Student: What is the starting design, and how does it sit on its target?

The target, a response regulator receiver protein from Cyanobacteriota: MSRILIAEDEERIAAFIEKGLINNGFQVAIADNGEAALQMLEDDAFDLLLLDMQLPIKSGWIVLEKLQAQKKYIPIIIISAYFDAREVINKLPNQNIIDYVAKPFRFADLLMRIQNSLRLSNSYLAQI

The starting minibinder: SKSAEDVLAFLERLLDVVEEAAETEPLSPAEKFFADWLEQQREYLEENGEDEDPDDLELMVAQLRQIFRKFLPDSPGAEEIASIFEEFFNQ

Predicted complex (target, then binder):
């Protein structure tokens, strides 16, 4: 059973994504800021990070920078507003990032991207 | 929970405000993308709303509110748009 960390500060958004993912057989945890996301990634094992670039306290950029400096591997799907997504695409220094989802998005599209990302990761591990 | 009909009415109100604002000044690229996305959702829900998950509809509206608050707070019509969101979430 795959475990997903949602780094999203808007409570309603996080709760609806969490509910949808739990209903689809995932384990879910929520971090409502970048510092909390980094701490939870240190304290527990996750198969995927859903990272909102507009986090308070420590932005999504700072989270990415810290994970790279720590040499922490975790697949990451970036979630960002339209114009932020272009900036992320143009400034992609981190190989952990495996997909990008622009806000606003529909849950079915996010779910498909999550399932694709985890399927590819599982296929890679099975080859090792 | 909100029905597809409730969300359709909400989207139409938002689009009306955006269209009125566009008569005063051209929309920025971000505002244009937002408006086009809203119109696409309105059209989709008119055709397919009966089968929509209420939680996904509320997720859509919550994202729209976040975008408006963080990226469009000073746009023309902002006070009317904020009122539209407050009515939707307080129903």
């Amino acid at each position: 059973m795959s475990r997903i960390l949602i780094a999203e500060d808007e409570e309603r958004i996080a709760a609806f994504i969490e509910k949808g993912l739990i209903n689809n057989g995932f384990q879910v945890a929520i971090a409502d800021n970048g510092e909390a996301a980094l701490q939870m990634l240190e304290d527990d094992a996750f198969d995927l990070l859903l990272l909102d670039m507009q986090l308070p306290i420590k932005s999504g950029w700072i989270v990415l920078e810290k994970l790279q400096a720590q040499k922490k591997y975790i697949p990451i799907i970036i979630i960002s507003a339209y114009f932020d997504a272009r900036e992320v695409i143009n400034k992609l220094p981190n190989q952990n990032i495996i997909d990008y989802v622009a806000k606003p998005f529909r849950f079915a599209d996010l779910l498909m991207r999550i399932q694709n990302s985890l399927r590819l990761s599982n296929s890679y591990l099975a080859q090792i | 929970s909100k029905s597809a009909e409730d969300v359709l009415a909400f989207l139409e109100r938002l689009l009306d405000v955006v269209e009125e604002a566009a008569e005063t000044e051209p929309l920025s690229p971000a505002e244009k993308f937002f408006a086009d996305w809203l119109e696409q959702q309105r059209e989709y829900l008119e055709e397919n709303g009966e089968d929509e998950d209420p939680d996904d509809l509320e997720l859509m509206v919550a994202q729209l509110r976040q975008i408006f608050r963080k990226f469009l707070p000073d746009s023309p019509g902002a006070e009317e748009i904020a009122s539209i969101f407050e009515e939707f979430f307080n129903q």

Tutor: All structures and binding effects here are model predictions, untested in the laboratory. The binder's third helix lies across the target's hydrophobic Ile13, Phe16, Pro104 and Phe107, with polar contacts to target Glu8, Asp9, Lys103 and Arg106. Its second helix reaches target Tyr82, Phe83 and Pro104.

Student: What comes of changing the binder's glutamate 52 to proline, aspartate 56 to alanine and arginine 65 to tyrosine?

Tutor: The predicted effect is negative, so the start remains the running best. Both acids give up salt bridges to target Arg106, and Tyr65 loses arginine's bridge to target Glu10. The missing charge pairs probably matter.

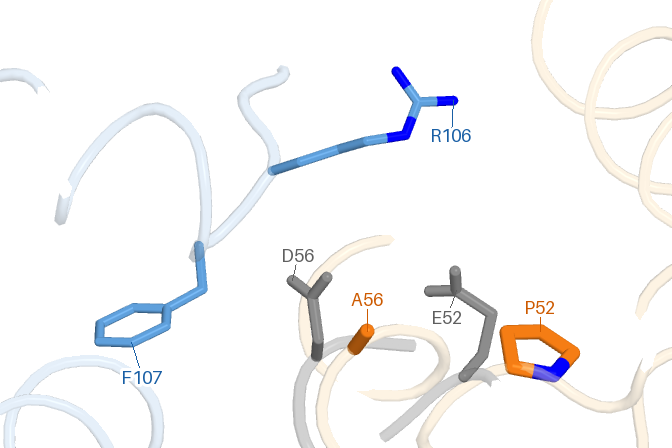
Aspartate 56 to alanine and glutamate 52 to proline by target Arg106 and Phe107, with old side chains gray, new ones orange and target residues blue. Each close-up shows one of several predicted models, with close polar atoms joined by dashes; the description keeps to bonds found in a majority of the models.

Student: And aspartate 56 to glutamate, alanine 62 to isoleucine and phenylalanine 71 to asparagine?

Tutor: Predicted affinity is higher, and this becomes the running best. The longer Glu56 loses the salt bridge but hydrogen bonds to the target backbone at Ala108 as well as Phe107. Ile62 rests against target Arg12 and Ile13, which alanine only grazes, and Asn71 hydrogen bonds to target Gln54. Any of these could contribute.

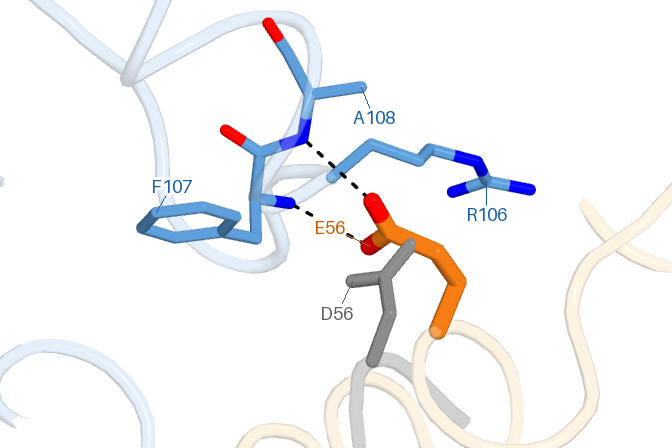
Aspartate 56 to glutamate beside target Arg106, Phe107 and Ala108.

Student: How about glutamate 52 to leucine with lysine 70 to histidine?

Tutor: The modelled interaction gets weaker. Leu52 cannot pair with target Arg106, and the shorter, mostly neutral His70 lies against target Gln54 and Tyr82 without lysine's salt bridge to target Asp9.

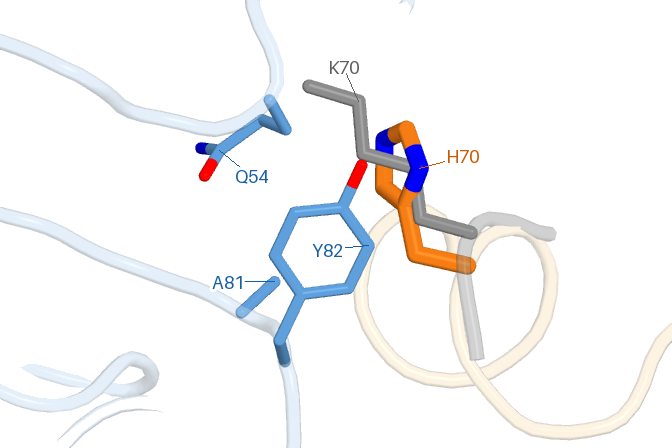
Lysine 70 to histidine near target Gln54, Ala81 and Tyr82, with the old binder laid onto the new pose.

Student: Glutamate 56 to tryptophan, glutamine 63 to methionine and lysine 70 to glycine?

Tutor: That is inferior by the score. Trp56 finds target Phe16 but drops glutamate's backbone bonds, forming another at target Phe105. Met63 keeps glutamine's packing without its hydrogen bond to that same residue, and Gly70 forfeits the bridge to target Asp9.

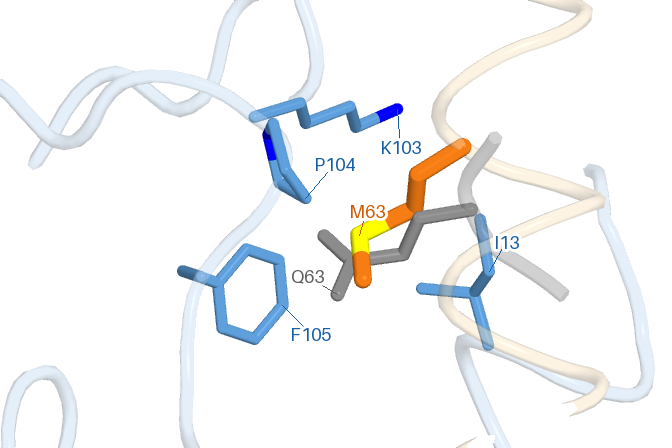
Glutamine 63 to methionine among target Ile13, Lys103, Pro104 and Phe105.

Student: What does a round with glutamine 40 to aspartate, aspartate 55 to arginine and leucine 59 to methionine do?

Tutor: Predicted affinity is about level, and the running best stays. Position 40 has no lasting target contact, and Arg55 brings a like charge near target Lys19. Met59 covers target Ile13 and Phe16, plausibly a fair substitute for leucine's hydrophobic packing.

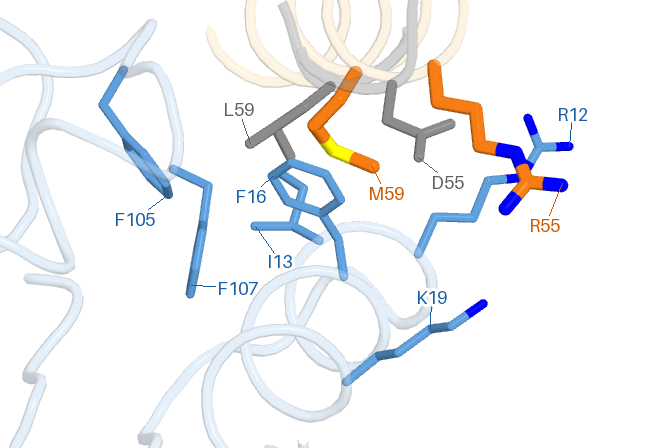
Leucine 59 to methionine and aspartate 55 to arginine near target Ile13, Phe16 and Lys19.

Student: Glutamate 58 to asparagine, leucine 64 to aspartate and asparagine 71 to phenylalanine?

Tutor: These are predicted to diminish binding. Phe71 packs against target Gln54, Ala81 and Tyr82 but cannot make asparagine's hydrogen bond. Asp64 puts a charge near the nonpolar target Pro104, another possible cost, while position 58 stays out of contact.

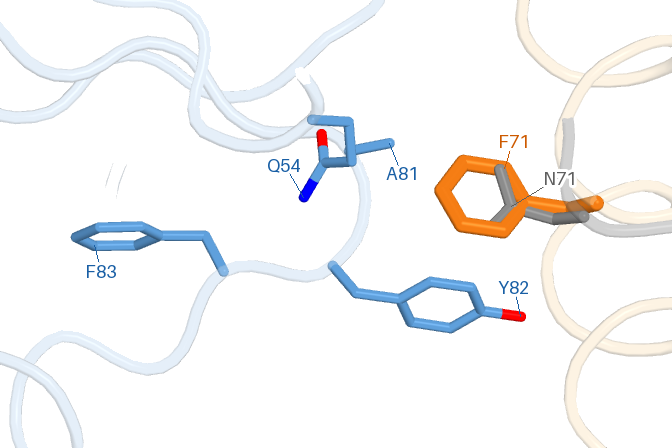
Asparagine 71 to phenylalanine near target Gln54, Ala81, Tyr82 and Phe83.

Student: Suppose we change tyrosine 44 to glutamine, glutamate 56 to methionine and isoleucine 67 to glutamine?

Tutor: Predicted affinity is lower. Gln44 gains a hydrogen bond to target Arg106, but Met56 touches target Phe107 without glutamate's backbone bonds. The polar Gln67 also gives up isoleucine's packing against target Phe83 and Pro104.

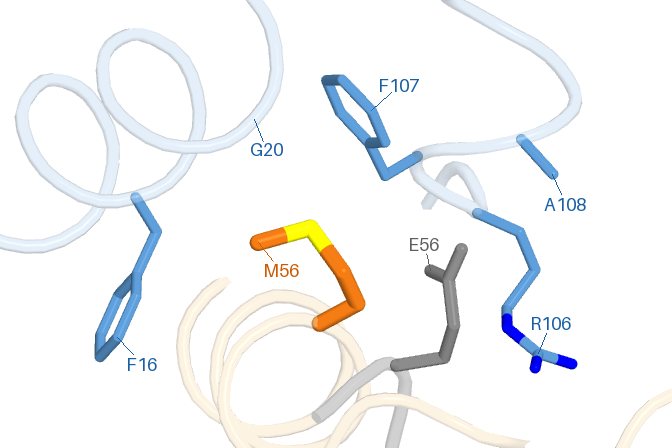
Glutamate 56 to methionine near target Arg106, Phe107 and Ala108.

Student: And aspartate 16 to glutamate, glutamate 56 to glutamine and arginine 65 to aspartate?

Tutor: The predicted effect is neutral, so nothing carries forward. Gln56 retains the backbone bond to target Phe107, though not Ala108. Asp65 turns a like-charge encounter with target Arg12 into a salt bridge, perhaps compensating. Binder position 16 is off the interface.

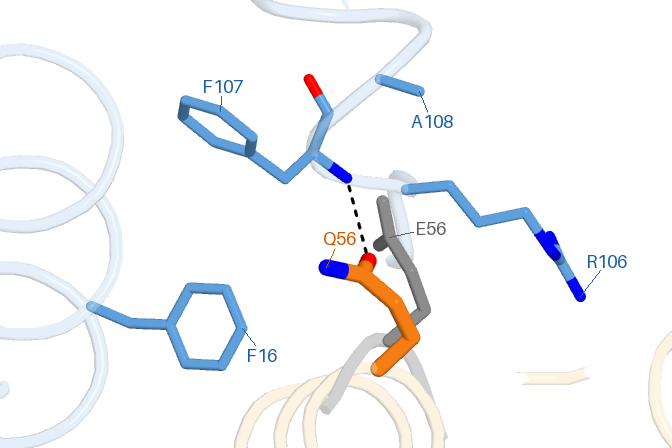
Glutamate 56 to glutamine beside target Arg106, Phe107 and Ala108.

Student: What about aspartate 55 to leucine, glutamate 56 to glutamine and isoleucine 62 to glycine?

Tutor: The modelled interaction gets much weaker. Leu55 still meets target Phe16, but Gln56 now makes only glancing contacts. Gly62 removes the side chain covering target Arg12 and Ile13 and may loosen the helix. Since the previous round tolerates Gln56, glycine is a reasonable suspect.

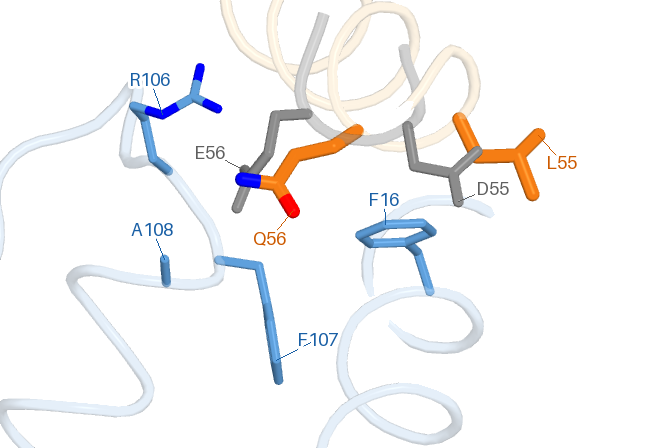
Glutamate 56 to glutamine and aspartate 55 to leucine near target Phe16, Arg106 and Phe107.

Student: Glutamate 56 to arginine, leucine 64 to glutamine and glutamine 66 to leucine?

Tutor: The predicted effect is strongly negative. The model cannot place this binder reliably, so its contacts are unknown. Chemically, Arg56 would bring positive charge toward target Arg106, and Leu66 could not make glutamine's hydrogen bonds to target Glu8 and Lys103.

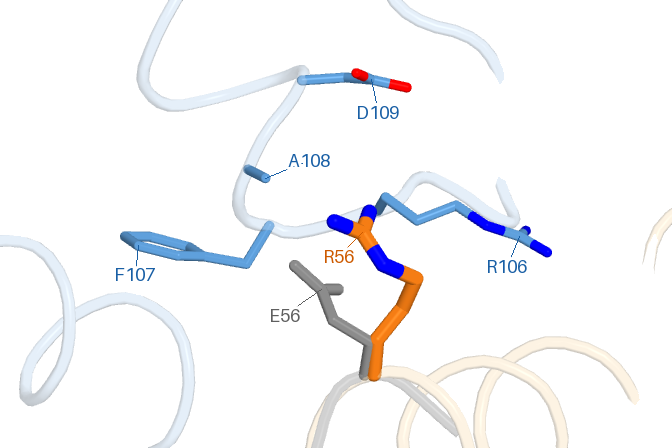
Glutamate 56 to arginine near target Arg106, Phe107 and Asp109, with the variant laid onto the earlier design's pose.

Student: How do phenylalanine 33 to tyrosine, isoleucine 67 to lysine and asparagine 71 to alanine fare?

Tutor: They are far inferior by the score. All three lose their hold around target Phe83, and Ala71 cannot hydrogen bond to target Gln54. Lys67 also replaces a hydrophobic group next to target Lys103 with a like charge, which may be costly.

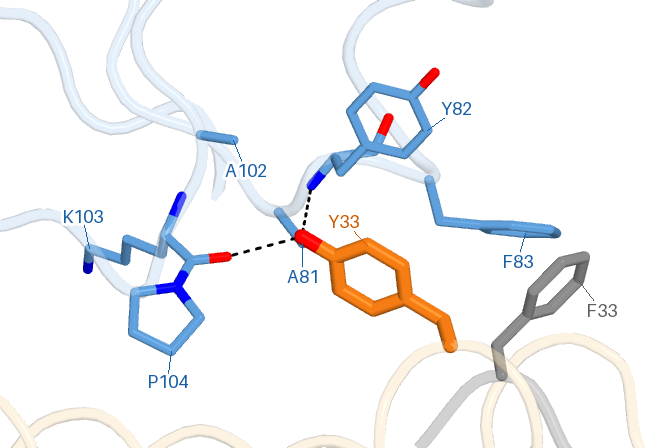
Phenylalanine 33 to tyrosine near target Tyr82, Phe83 and Lys103.

Student: Tryptophan 37 to threonine with leucine 59 to phenylalanine?

Tutor: This pair is predicted to boost binding and becomes the running best. Phe59 keeps target Phe16 and Phe105 and trades Phe107 for Ile13, an aromatic ring on a hydrophobic patch. The smaller Thr37 still touches target Pro104, while binder Pro29 and Gln41 gain packing, perhaps because the second helix settles differently. The credit cannot be divided.

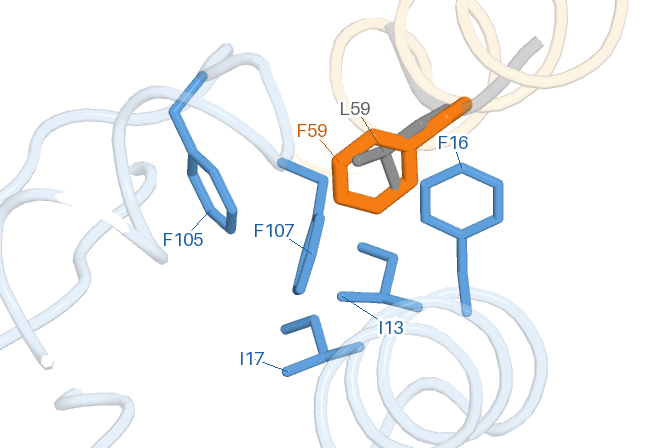
Leucine 59 to phenylalanine among target Ile13, Phe16, Phe105 and Phe107.

Student: Serine 3 to threonine and asparagine 90 to alanine?

Tutor: The modelled interaction hardly changes, and the running best stands. Both positions lie near the binder's ends, without lasting target contact before or after.

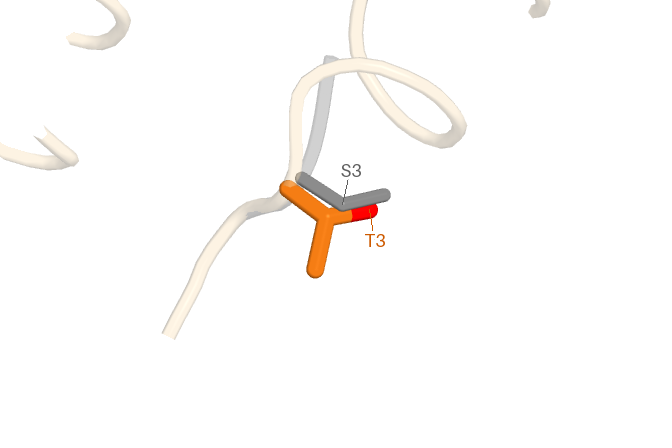
Serine 3 to threonine, with no target residue close enough to draw.

Student: What follows from leucine 64 to tyrosine and glutamine 66 to methionine?

Tutor: Predicted affinity drops. Tyr64 touches target Pro104 as leucine does, but Met66 exchanges hydrogen bonds with target Glu8 and Lys103 for packing against target Glu10. Those charged groups probably prefer a polar partner.

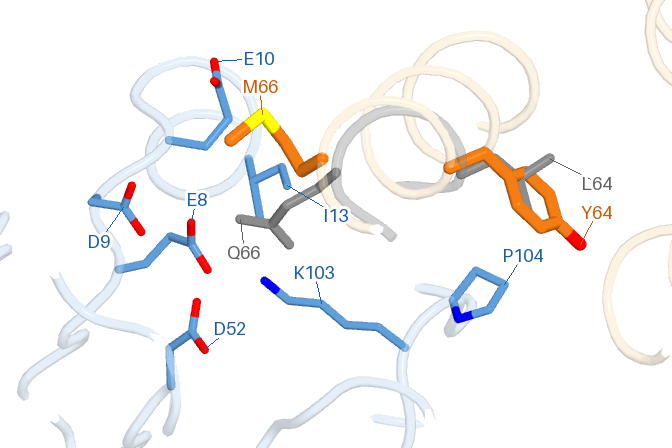
Glutamine 66 to methionine and leucine 64 to tyrosine near target Glu8, Lys103 and Pro104.

Student: And isoleucine 62 to asparagine with glutamine 66 to leucine?

Tutor: Again the predicted effect is negative. Asn62 only brushes target Arg12 and Ile13, where isoleucine packs, and Leu66 loses glutamine's hydrogen bonds. The pair puts a polar group at a greasy site and a greasy group at a polar one.

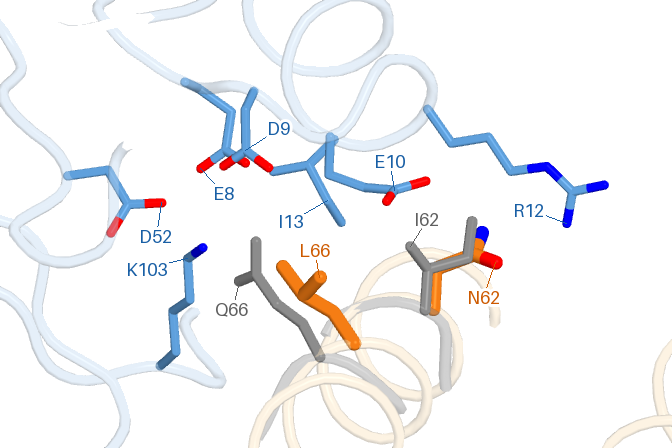
Glutamine 66 to leucine and isoleucine 62 to asparagine near target Glu8, Arg12, Ile13 and Lys103.

Student: Isoleucine 67 to threonine, asparagine 71 to histidine and phenylalanine 89 to tyrosine?

Tutor: By the score it is a tie, so the running best stays. Thr67, branched like isoleucine, keeps target Ala81 but loses Lys103. His71 packs against target Gln54 and Tyr82 in place of asparagine's backbone bonds to target Ala81 and Phe83. Position 89 remains marginal.

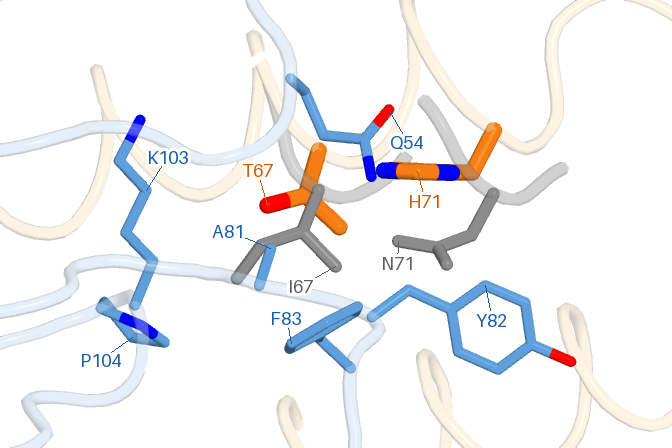
Asparagine 71 to histidine and isoleucine 67 to threonine near target Gln54, Ala81 and Tyr82.

Student: Phenylalanine 33 to tyrosine with leucine 64 to isoleucine?

Tutor: Predicted affinity is much the same, and neither is kept. Tyr33 stays against target Phe83 and adds a backbone hydrogen bond to target Lys103, while Ile64 eases away from target Pro104. This suggests the earlier loss with Tyr33 owes more to its companion substitutions.

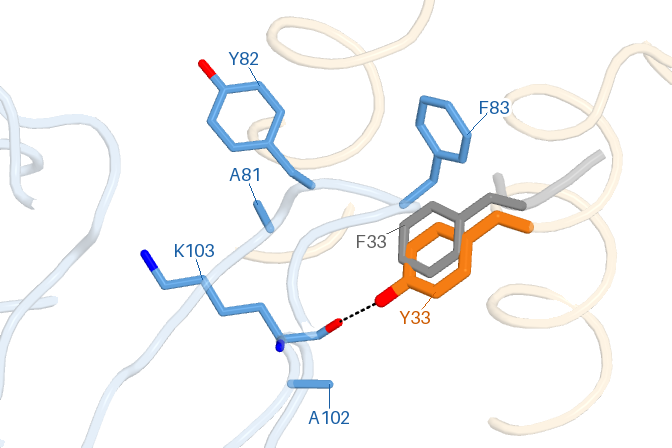
Phenylalanine 33 to tyrosine beside target Phe83 and Lys103.

Student: What about phenylalanine 59 to glutamine and arginine 65 to lysine?

Tutor: The predicted effect is negligible, leaving the running best in place. Gln59 loses target Ile13 and Phe105 but keeps Phe16 and hydrogen bonds to the backbone of target Arg12. Lys65 no longer crowds that arginine with positive charge. These gains may offset the lost packing.

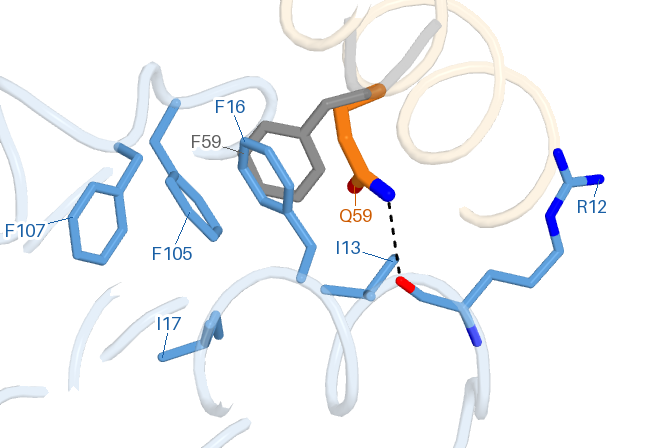
Phenylalanine 59 to glutamine near target Arg12, Ile13 and Phe16.

Student: And phenylalanine 59 to tyrosine with isoleucine 67 to leucine?

Tutor: The modelled interaction gets far weaker. Both keep the same target partners, so their contacts do not explain it. Binder Pro29 and Phe33 leave target Phe83, but that also happens in neutral rounds.

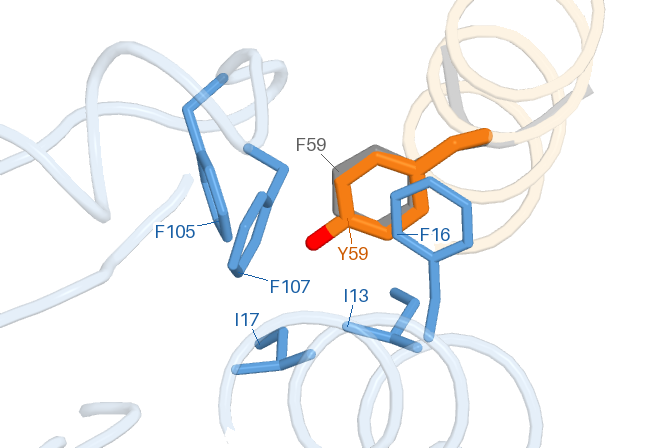
Phenylalanine 59 to tyrosine among target Ile13, Phe16 and Phe105.

Student: Which design comes out best overall?

Tutor: The one carrying Thr37, Glu56, Phe59, Ile62 and Asn71. It is far superior to the start by the score, and its interface is predicted with confidence.

Its sequence: SKSAEDVLAFLERLLDVVEEAAETEPLSPAEKFFADTLEQQREYLEENGEDEDPDELEFMVIQLRQIFRKNLPDSPGAEEIASIFEEFFNQ

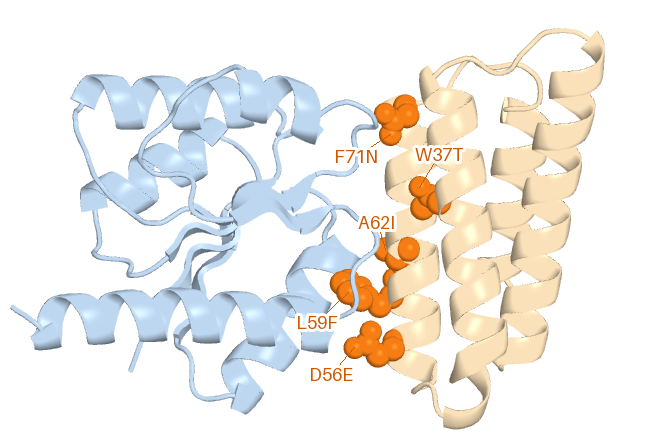
The whole final complex, target pale blue and binder pale orange, with side chains that differ from the start as orange spheres.

Student: So what does this target want from a binder?

Tutor: Substitutions come in groups, so single positions are judged by inference. The predictions favor a helix with hydrophobic Phe59 and Ile62 over target Ile13 and Phe16, although glutamine can be tolerated at 59. Around them they favor polar anchors: Glu56 and Gln63 on the target backbone at Phe107 and Phe105, Gln66 between target Glu8 and Lys103, and Lys70 at target Asp9 and Asp52. Isoleucine or threonine suits 67, asparagine or histidine suits 71, and an aromatic at 33 covers target Phe83, with a small Thr37 at target Pro104.

They disfavor hydrophobic or positive residues at 56, hydrophobic replacements for Gln66, glycine or asparagine at 62, and removing Lys70's charge. Even conservative changes need care, as Tyr59 with Leu67 shows.